# Nanobody design against a Betaproteobacteria helix-turn-helix

The target was a helix-turn-helix protein from Betaproteobacteria, possibly one domain of a longer chain.

Target sequence: MTPLRIARKQKNLTQKALAQVVGVSQAHISMVESGSERASAQLAEKLVEVIGRKLITEEQVLYPERYQND

Starting nanobody (VHH) sequence: QVQLVESGGGLAQAGGSLRLSCAASGRISSSFMVAWFRQPPGKEREFVAAGRLSGGSTYYADSVKGRFTISRDNAKNTVYLQMNSLKPEDTAVYYCAAWDVADTRPEGSLTYWGQGTQVTVSS

Predicted complex (target, then binder):
């Protein structure tokens, strides 16, 4: 489970709600959360701002593979 | 522990304006993100606008950019949605929601929702 998915779930936000707030499709959020697609730096900044910097960092959004199983 | 109450809804004419309020009570702080959603008749709830109580970036759905403005009064723990140039398509129940971006606890991460306020825009 990626850091973004964990952090989103901790805020009790659906993928749809989060996607709408940051201005991307729900499918794009799903692919970023699964690691199938890499977020842009701009998207990562928005995600961290909306979810909260204490739960997730931009690096965790951009490079989830560095934090899984650690 | 946080209660949200929307107000300011009602009937407006196309081209008119309304100002919605979302008053928060309970344990709310400037680290809360507050968002407006709306549910048009027979449609799913959709995002309208969001912003932090402390200030910072604001976010708007494309359908409302340039017409709606989110603002806040931190002393009153109240967020406003100024709706200008209203269209019949803006007819919906409007909800505010809030979550604390600084809280890392599972319980403290809950999103809070108001009961909603009806906005009806006639042509």
């Amino acid at each position: 489970m990626t850091p973004l998915r964990i952090a989103r779930k901790q805020k009790n936000l659906t993928q749809k709600a989060l996607a709408q707030v940051v201005g991307v499709s729900q499918a794009h959020i799903s692919m970023v959360e699964s690691g199938s697609e890499r977020a842009s730096a701009q998207l990562a900044e928005k995600l961290v701002e909306v979810i909260g910097r204490k739960l997730i960092t931009e690096e965790q959004v951009l490079y989830p593979e560095r934090y899984q199983n650690d | 522990q946080v209660q949200l109450v929307e107000s300011g809804g009602g009937l407006a004419q196309a081209g008119g304006s309304l100002r919605l309020s979302c008053a928060a009570s309970g344990r709310i702080s400037s680290s809360f993100m507050v968002a407006w959603f709306r549910q048009p008749p027979g449609k799913e709830r959709e995002f309208v606008a969001a912003g932090r109580l402390s200030g910072g970036s604001t976010y708007y759905a494309d359908s409302v950019k340039g017409r709606f403005t989110i603002s806040r009064d931190n002393a009153k723990n109240t967020v406003y949605l100024q709706m200008n140039s209203l269209k019949p398509e803006d007819t919906a129940v409007y909800y505010c929601a809030a979550w604390d971006v600084a809280d890392t606890r599972p319980e403290g991460s809950l999103t809070y929702w108001g009961q909603g306020t009806q906005v009806t825009v006639s042509s």

The target site comprised helix residues K9–K11, K16, A17, Q20, V21, K46 and E49–I51, and loop residues N12, L13, G52, K54 and L55. Numbering ran sequentially along each chain, without an antibody scheme. All structures and binding effects here were predicted by computer, and none was measured.

Initially, the nanobody's framework residues F37, E44 and F47 met target A17, K16 and Q20/V21, respectively. Its CDR2 lay by target K46–V50, while CDR3 reached target Q10, K11, L13, V50, I51, K54 and L55. Each design mutated the baseline, meaning the best nanobody so far.

## 1. M33→A, S109→D

M33→A in CDR1 with S109→D in CDR3 underperformed the starting design in silico. M33 had rested against target V50, and S109 had touched target Q10 and K11 and hydrogen-bonded to the Q10 backbone. No reliable pose emerged, but alanine's shorter reach or aspartate's charge could have been responsible.

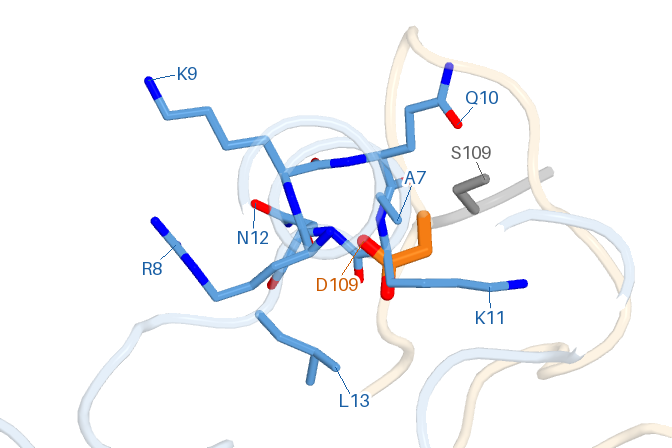
S109→D near target Q10, K11 and N12, with the variant laid onto the earlier pose (old side chain gray, new orange, target blue). Dashes in these pictures mark polar contacts in a single prediction; the text follows the consensus of the predictions, so the two can differ.

## 2. V101→T

V101→T in CDR3 outperformed the baseline in silico and replaced it. Threonine kept valine's contact with target I51 and added G52. Binder R52 gained a hydrogen bond to the target E49 backbone, while binder Y59 lost target K46. Threonine's similar shape and added hydroxyl may have suited this helix end, where backbone groups tend to be exposed.

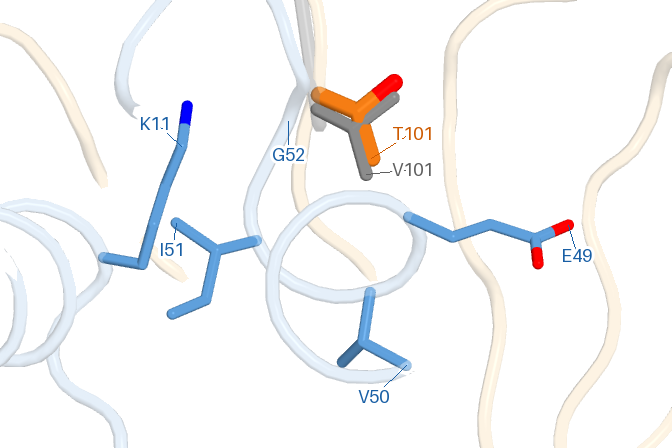
V101→T beside target I51 and G52.

## 3. T101→E, A102→N, T104→H

In silico, the CDR3 mutations T101→E, A102→N and T104→H underperformed by a wide margin. T101 had sat against target I51 and G52, A102 had grazed target K54, and T104 had lain on K54 and L55. The variant could not be placed with confidence. Larger polar side chains may have fitted these partly hydrophobic contacts poorly.

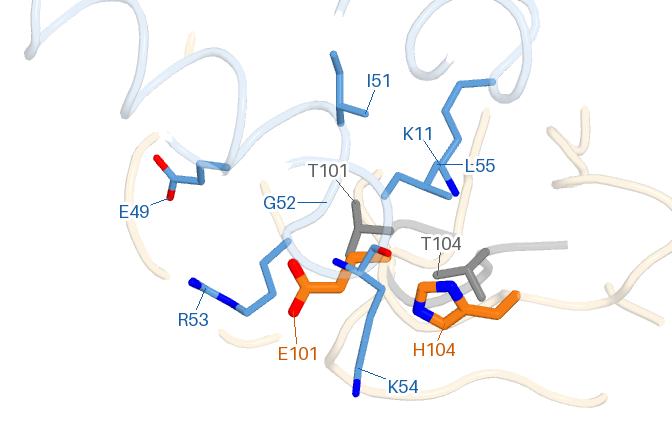
T101→E and T104→H near target I51, G52, K54 and L55.

## 4. Y59→I, T111→S

Pairing Y59→I in CDR2 with T111→S in CDR3 gave a design that underperformed in silico. Y59 had covered target V21 and V50 and hydrogen-bonded to E49, while T111 had bonded to the target K11 backbone. The new pose was uncertain. Serine retained a hydroxyl, so losing the ring seemed the likelier cause.

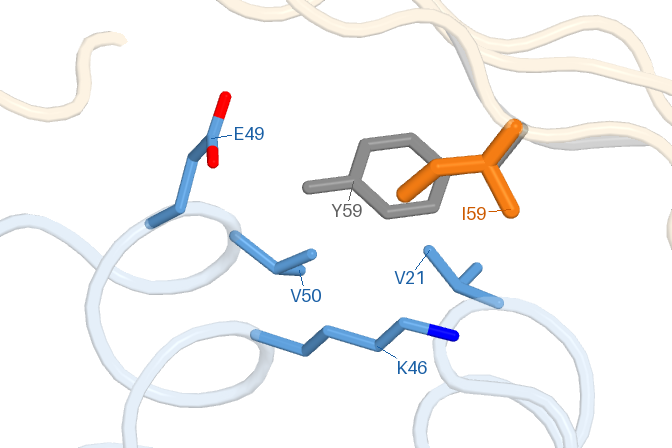
Y59→I among target V21, K46, E49 and V50.

## 5. S109→N

S109→N performed about level with the baseline in silico and was not kept. Serine's contact with target Q10 gave way to an asparagine hydrogen bond with target N12, apparently an even trade.

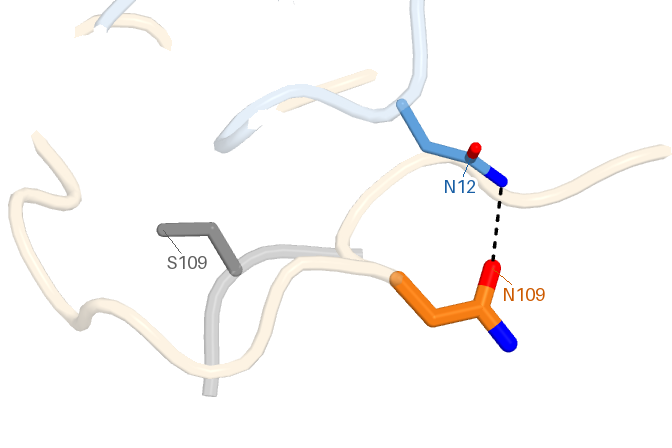
S109→N beside target N12, with the old binder laid onto the new pose.

## 6. Y59→M

Y59→M on its own underperformed in silico. Tyrosine had contacted target V21, V50 and E49, whereas methionine yielded no dependable pose. A flexible hydrophobic chain was probably a poor substitute for a flat ring across the two valines.

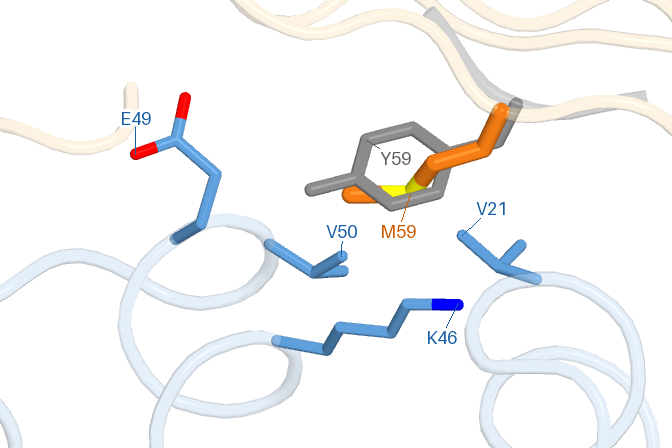
Y59→M facing target V21, K46, E49 and V50.

## 7. T101→Y, T104→E, S109→D

The combination of T101→Y, T104→E and S109→D underperformed heavily in silico. The original residues had met target I51/G52, K54/L55 and Q10, respectively, and the variant's position remained unresolved. Tyrosine may have been too bulky, or the new charges costly to bury despite nearby target lysines.

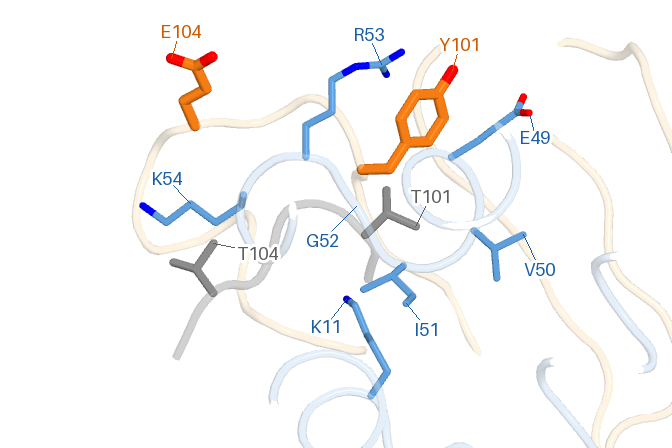
T101→Y and T104→E near target I51, G52 and K54.

## 8. T101→V, S109→G, T111→V

With T101→V, S109→G and T111→V, the nanobody underperformed in silico. V101 kept target I51 but lost G52, and binder R52 lost its bond to target E49, reversing the gains of design 2. G109 only skimmed target Q10–N12. V111 exchanged a hydrogen bond to the target K11 backbone for contact with N12. The reversion plausibly contributed, though it was not isolated here.

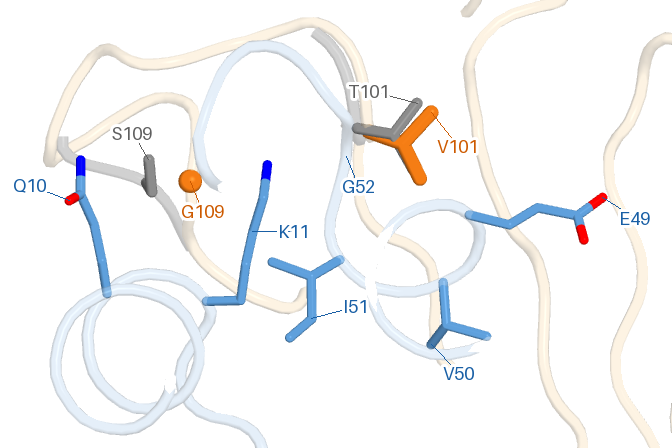
T101→V and S109→G near target Q10, K11, I51 and G52.

## 9. T101→S, L110→Y

T101→S together with L110→Y underperformed the baseline in silico. T101 had nestled against target I51 and G52, while L110 had only brushed target Q10 and N12. No trustworthy pose was obtained. Threonine's methyl group may have mattered alongside its hydroxyl, or the added tyrosine may have disturbed CDR3.

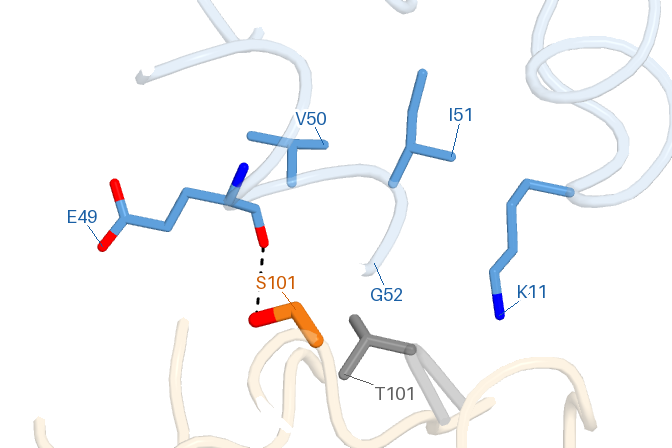
T101→S beside target V50, I51 and G52.

## 10. S57→R, Y59→F, D100→E

S57→R, Y59→F and D100→E roughly matched the baseline in silico and were set aside. In CDR2, R57 turned serine's hydrogen bond to target E49 into salt bridges with E45 and E49. F59 gave up tyrosine's hydrogen bond but lay against target V21, K46, E49 and V50. E100 preserved the backbone hydrogen bond to target K11. The extra salt bridges brought no net gain, perhaps because exposed charges were already well solvated.

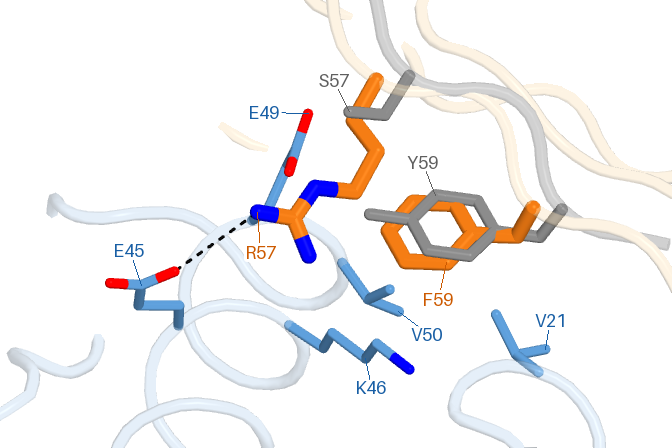
Y59→F and S57→R near target V21, E45, K46, E49 and V50.

## 11. Y59→F, A102→D

Y59→F with A102→D outperformed in silico, and both mutations entered the baseline. F59 again traded the hydrogen bond to target E49 for broader contact with V21, K46, E49 and V50. Where alanine had scarcely reached target K54, D102 lay against it and formed a salt bridge. Since F59 had also appeared in the level design 10, this charge pair was a plausible contributor, though never tested alone.

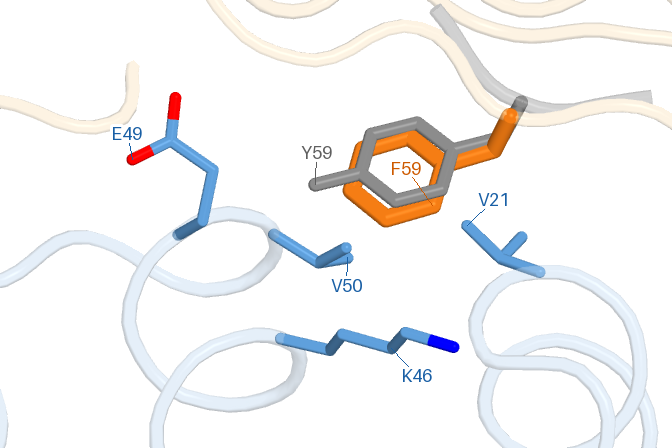
Y59→F against target V21, K46, E49 and V50.

## 12. G108→P, L110→P, T111→V

The CDR3 mutations G108→P, L110→P and T111→V strongly outperformed in silico and were all carried forward. P108 settled on target Q10, where glycine had made no steady contact. P110, like leucine, only grazed target N12, and V111 swapped the bond to target K11 for contact with N12. Binder S109 gained a backbone-to-backbone hydrogen bond with target Q10.

Prolines restrict backbone motion and may have held the loop in a suitable shape. V111 had also appeared in design 8, so it did not guarantee a gain.

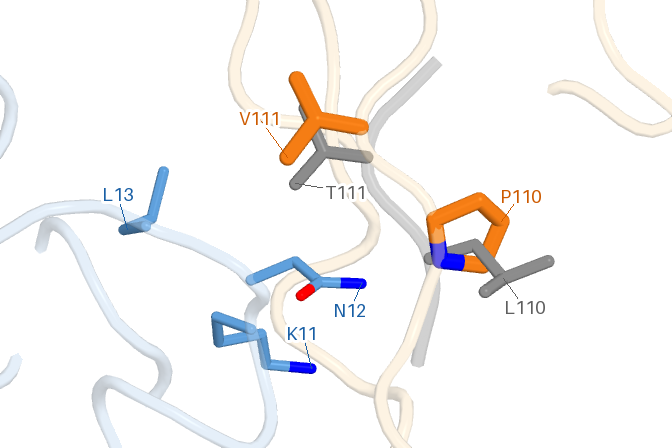
T111→V and L110→P beside target K11, N12 and L13.

## 13. D100→L, D102→T, T104→I

Introducing D100→L, D102→T and T104→I made the design underperform badly in silico. D100 had bonded through its backbone to target K11, D102 had paired with target K54, and T104 had touched K54 and L55. The pose was unreliable, but removing two acids beside target lysines probably weakened charge complementarity.

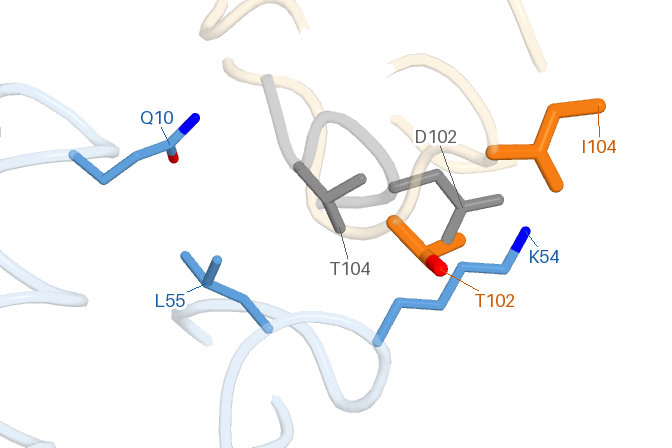
T104→I and D102→T near target K54 and L55, with the variant laid onto the earlier pose.

## 14. E107→Y, S109→N

E107→Y and S109→N in CDR3 left in silico performance about unchanged, so the baseline stood. Residue 107 stayed at the fringe of target Q10. N109 kept the backbone bonds to target Q10 and N12, while its side-chain hydrogen bond went to K11 instead of Q10. Small gains and losses elsewhere appeared to cancel.

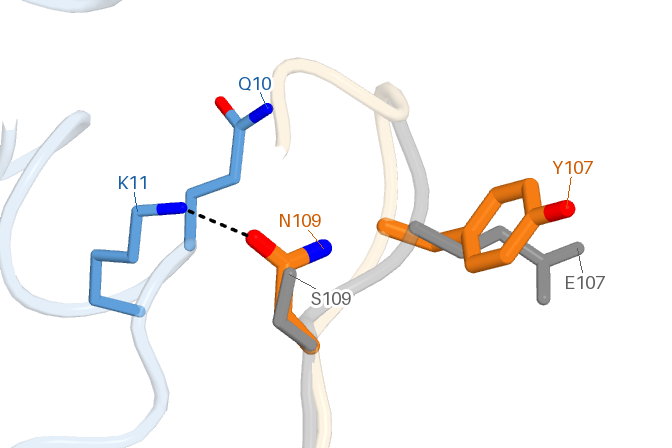
S109→N and E107→Y near target Q10 and K11.

## 15. F59→L, D100→N, T104→G

F59→L, D100→N and T104→G underperformed sharply in silico. L59 hardly reached target V21 and V50, and G104 largely withdrew from target K54 and L55. N100 kept the backbone bond to target K11. Binder R52 lost a salt bridge to target E49, and binder W99 lost target L13. Thinner packing at both mutated patches likely outweighed the few contacts gained elsewhere.

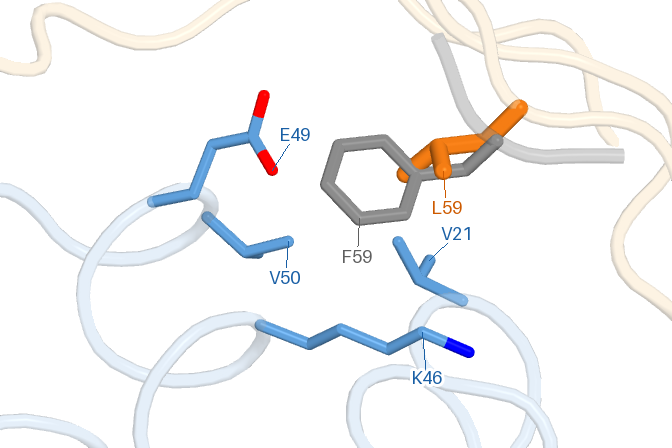
F59→L facing target V21, K46, E49 and V50.

## 16. F59→D, P108→E

In silico, F59→D plus P108→E greatly underperformed. F59 had covered target V21, K46, E49 and V50, and P108 had rested on target Q10. No credible pose remained. Aspartate would have put a charge near two valines and acidic E49, while glutamate would have loosened the loop.

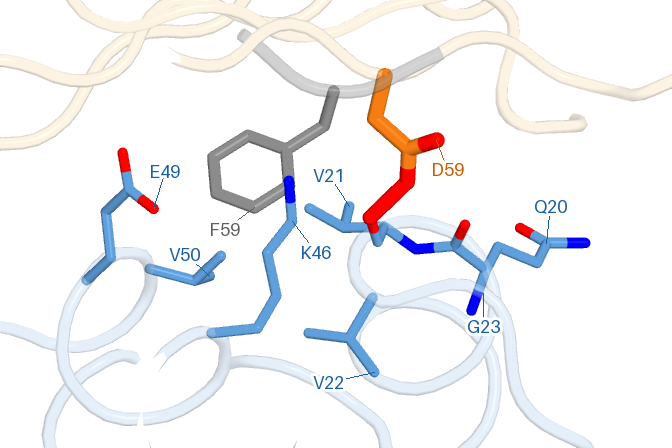
F59→D near target V21, K46, E49 and V50.

## 17. S57→K, F59→Y, E107→M

The design carrying S57→K, F59→Y and E107→M underperformed markedly in silico. K57 left target E49 for a salt bridge with E45. Y59 kept target V21, K46 and V50 but lost E49, and residue 107 remained marginal to target Q10. Binder F37, T101 and P108 lost target A17, G52 and Q10, respectively, although binder T104 gained a backbone bond to Q10. These changes suggested a shifted fit but did not fully explain so large a drop.

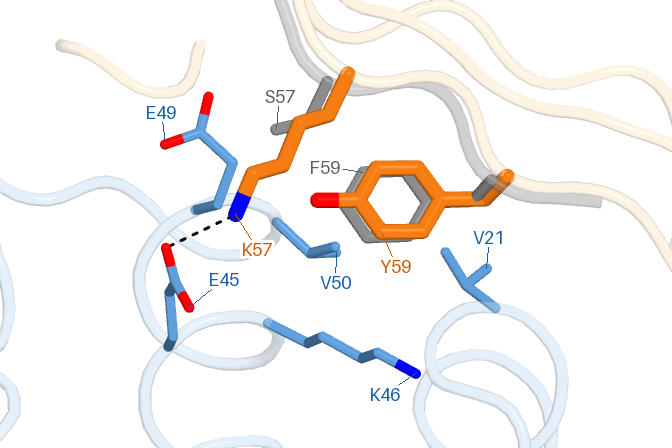
F59→Y and S57→K near target V21, E45, K46, E49 and V50.

## 18. D100→F, T104→R

D100→F combined with T104→R underperformed severely in silico. F100 retained the backbone bond to target K11, while R104 touched target K54 but lost L55. Binder D103 exchanged its backbone bond to target K11 for a salt bridge, and binder T101 and R105 lost target G52 and Q10, respectively. Removing an acid and adding a base probably suited this lysine-rich surface poorly.

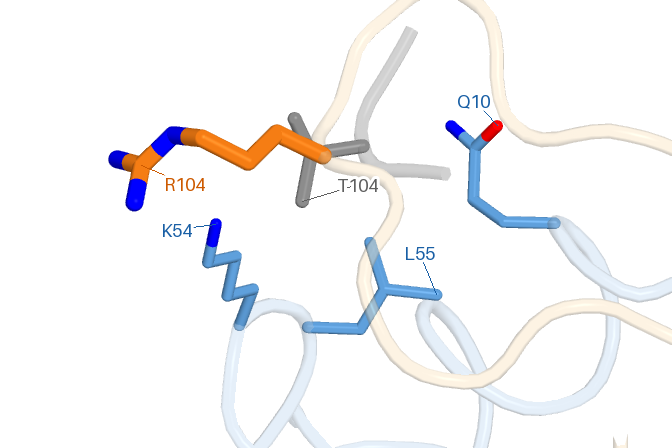
T104→R near target Q10, K54 and L55.

## Best design and what the predictions favored

Design 12 was the best overall and far outperformed the start in silico, with a confidently predicted interface. It carried Y59→F, V101→T, A102→D, G108→P, L110→P and T111→V.

Final sequence: QVQLVESGGGLAQAGGSLRLSCAASGRISSSFMVAWFRQPPGKEREFVAAGRLSGGSTFYADSVKGRFTISRDNAKNTVYLQMNSLKPEDTAVYYCAAWDTDDTRPEPSPVYWGQGTQVTVSS

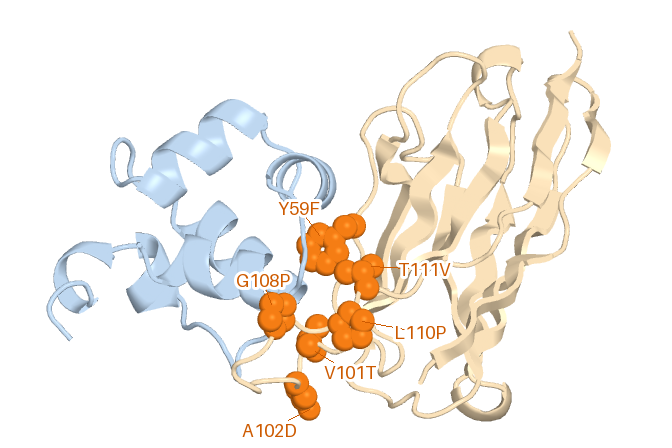
The whole final complex, with the target pale blue, the binder pale orange and side chains differing from the start as orange spheres.

The predictions favored an aromatic ring at binder position 59 over target V21 and V50, with phenylalanine in the best design. They also favored compact threonines at 101 and 104 against target I51/G52 and K54/L55, and aspartate at 102 beside target K54. Along target Q10–N12, they preferred P108, P110 and V111 as a set, with serine or asparagine at 109 supplying hydrogen bonds.

Binder F37, E44, F47, R52 and W99 supported the modelled interface, and D100 and D103 bonded through their backbones to target K11. Of these, only D100 was varied, and only an acid there appeared in designs that held their level.

The patterns to avoid, mostly inferred from combined mutations, were a non-aromatic residue at 59, bulky or smaller replacements for T101 and T104, and loss of CDR3 acids facing the target's lysines. Designs adding salt bridges from position 57 showed no predicted benefit.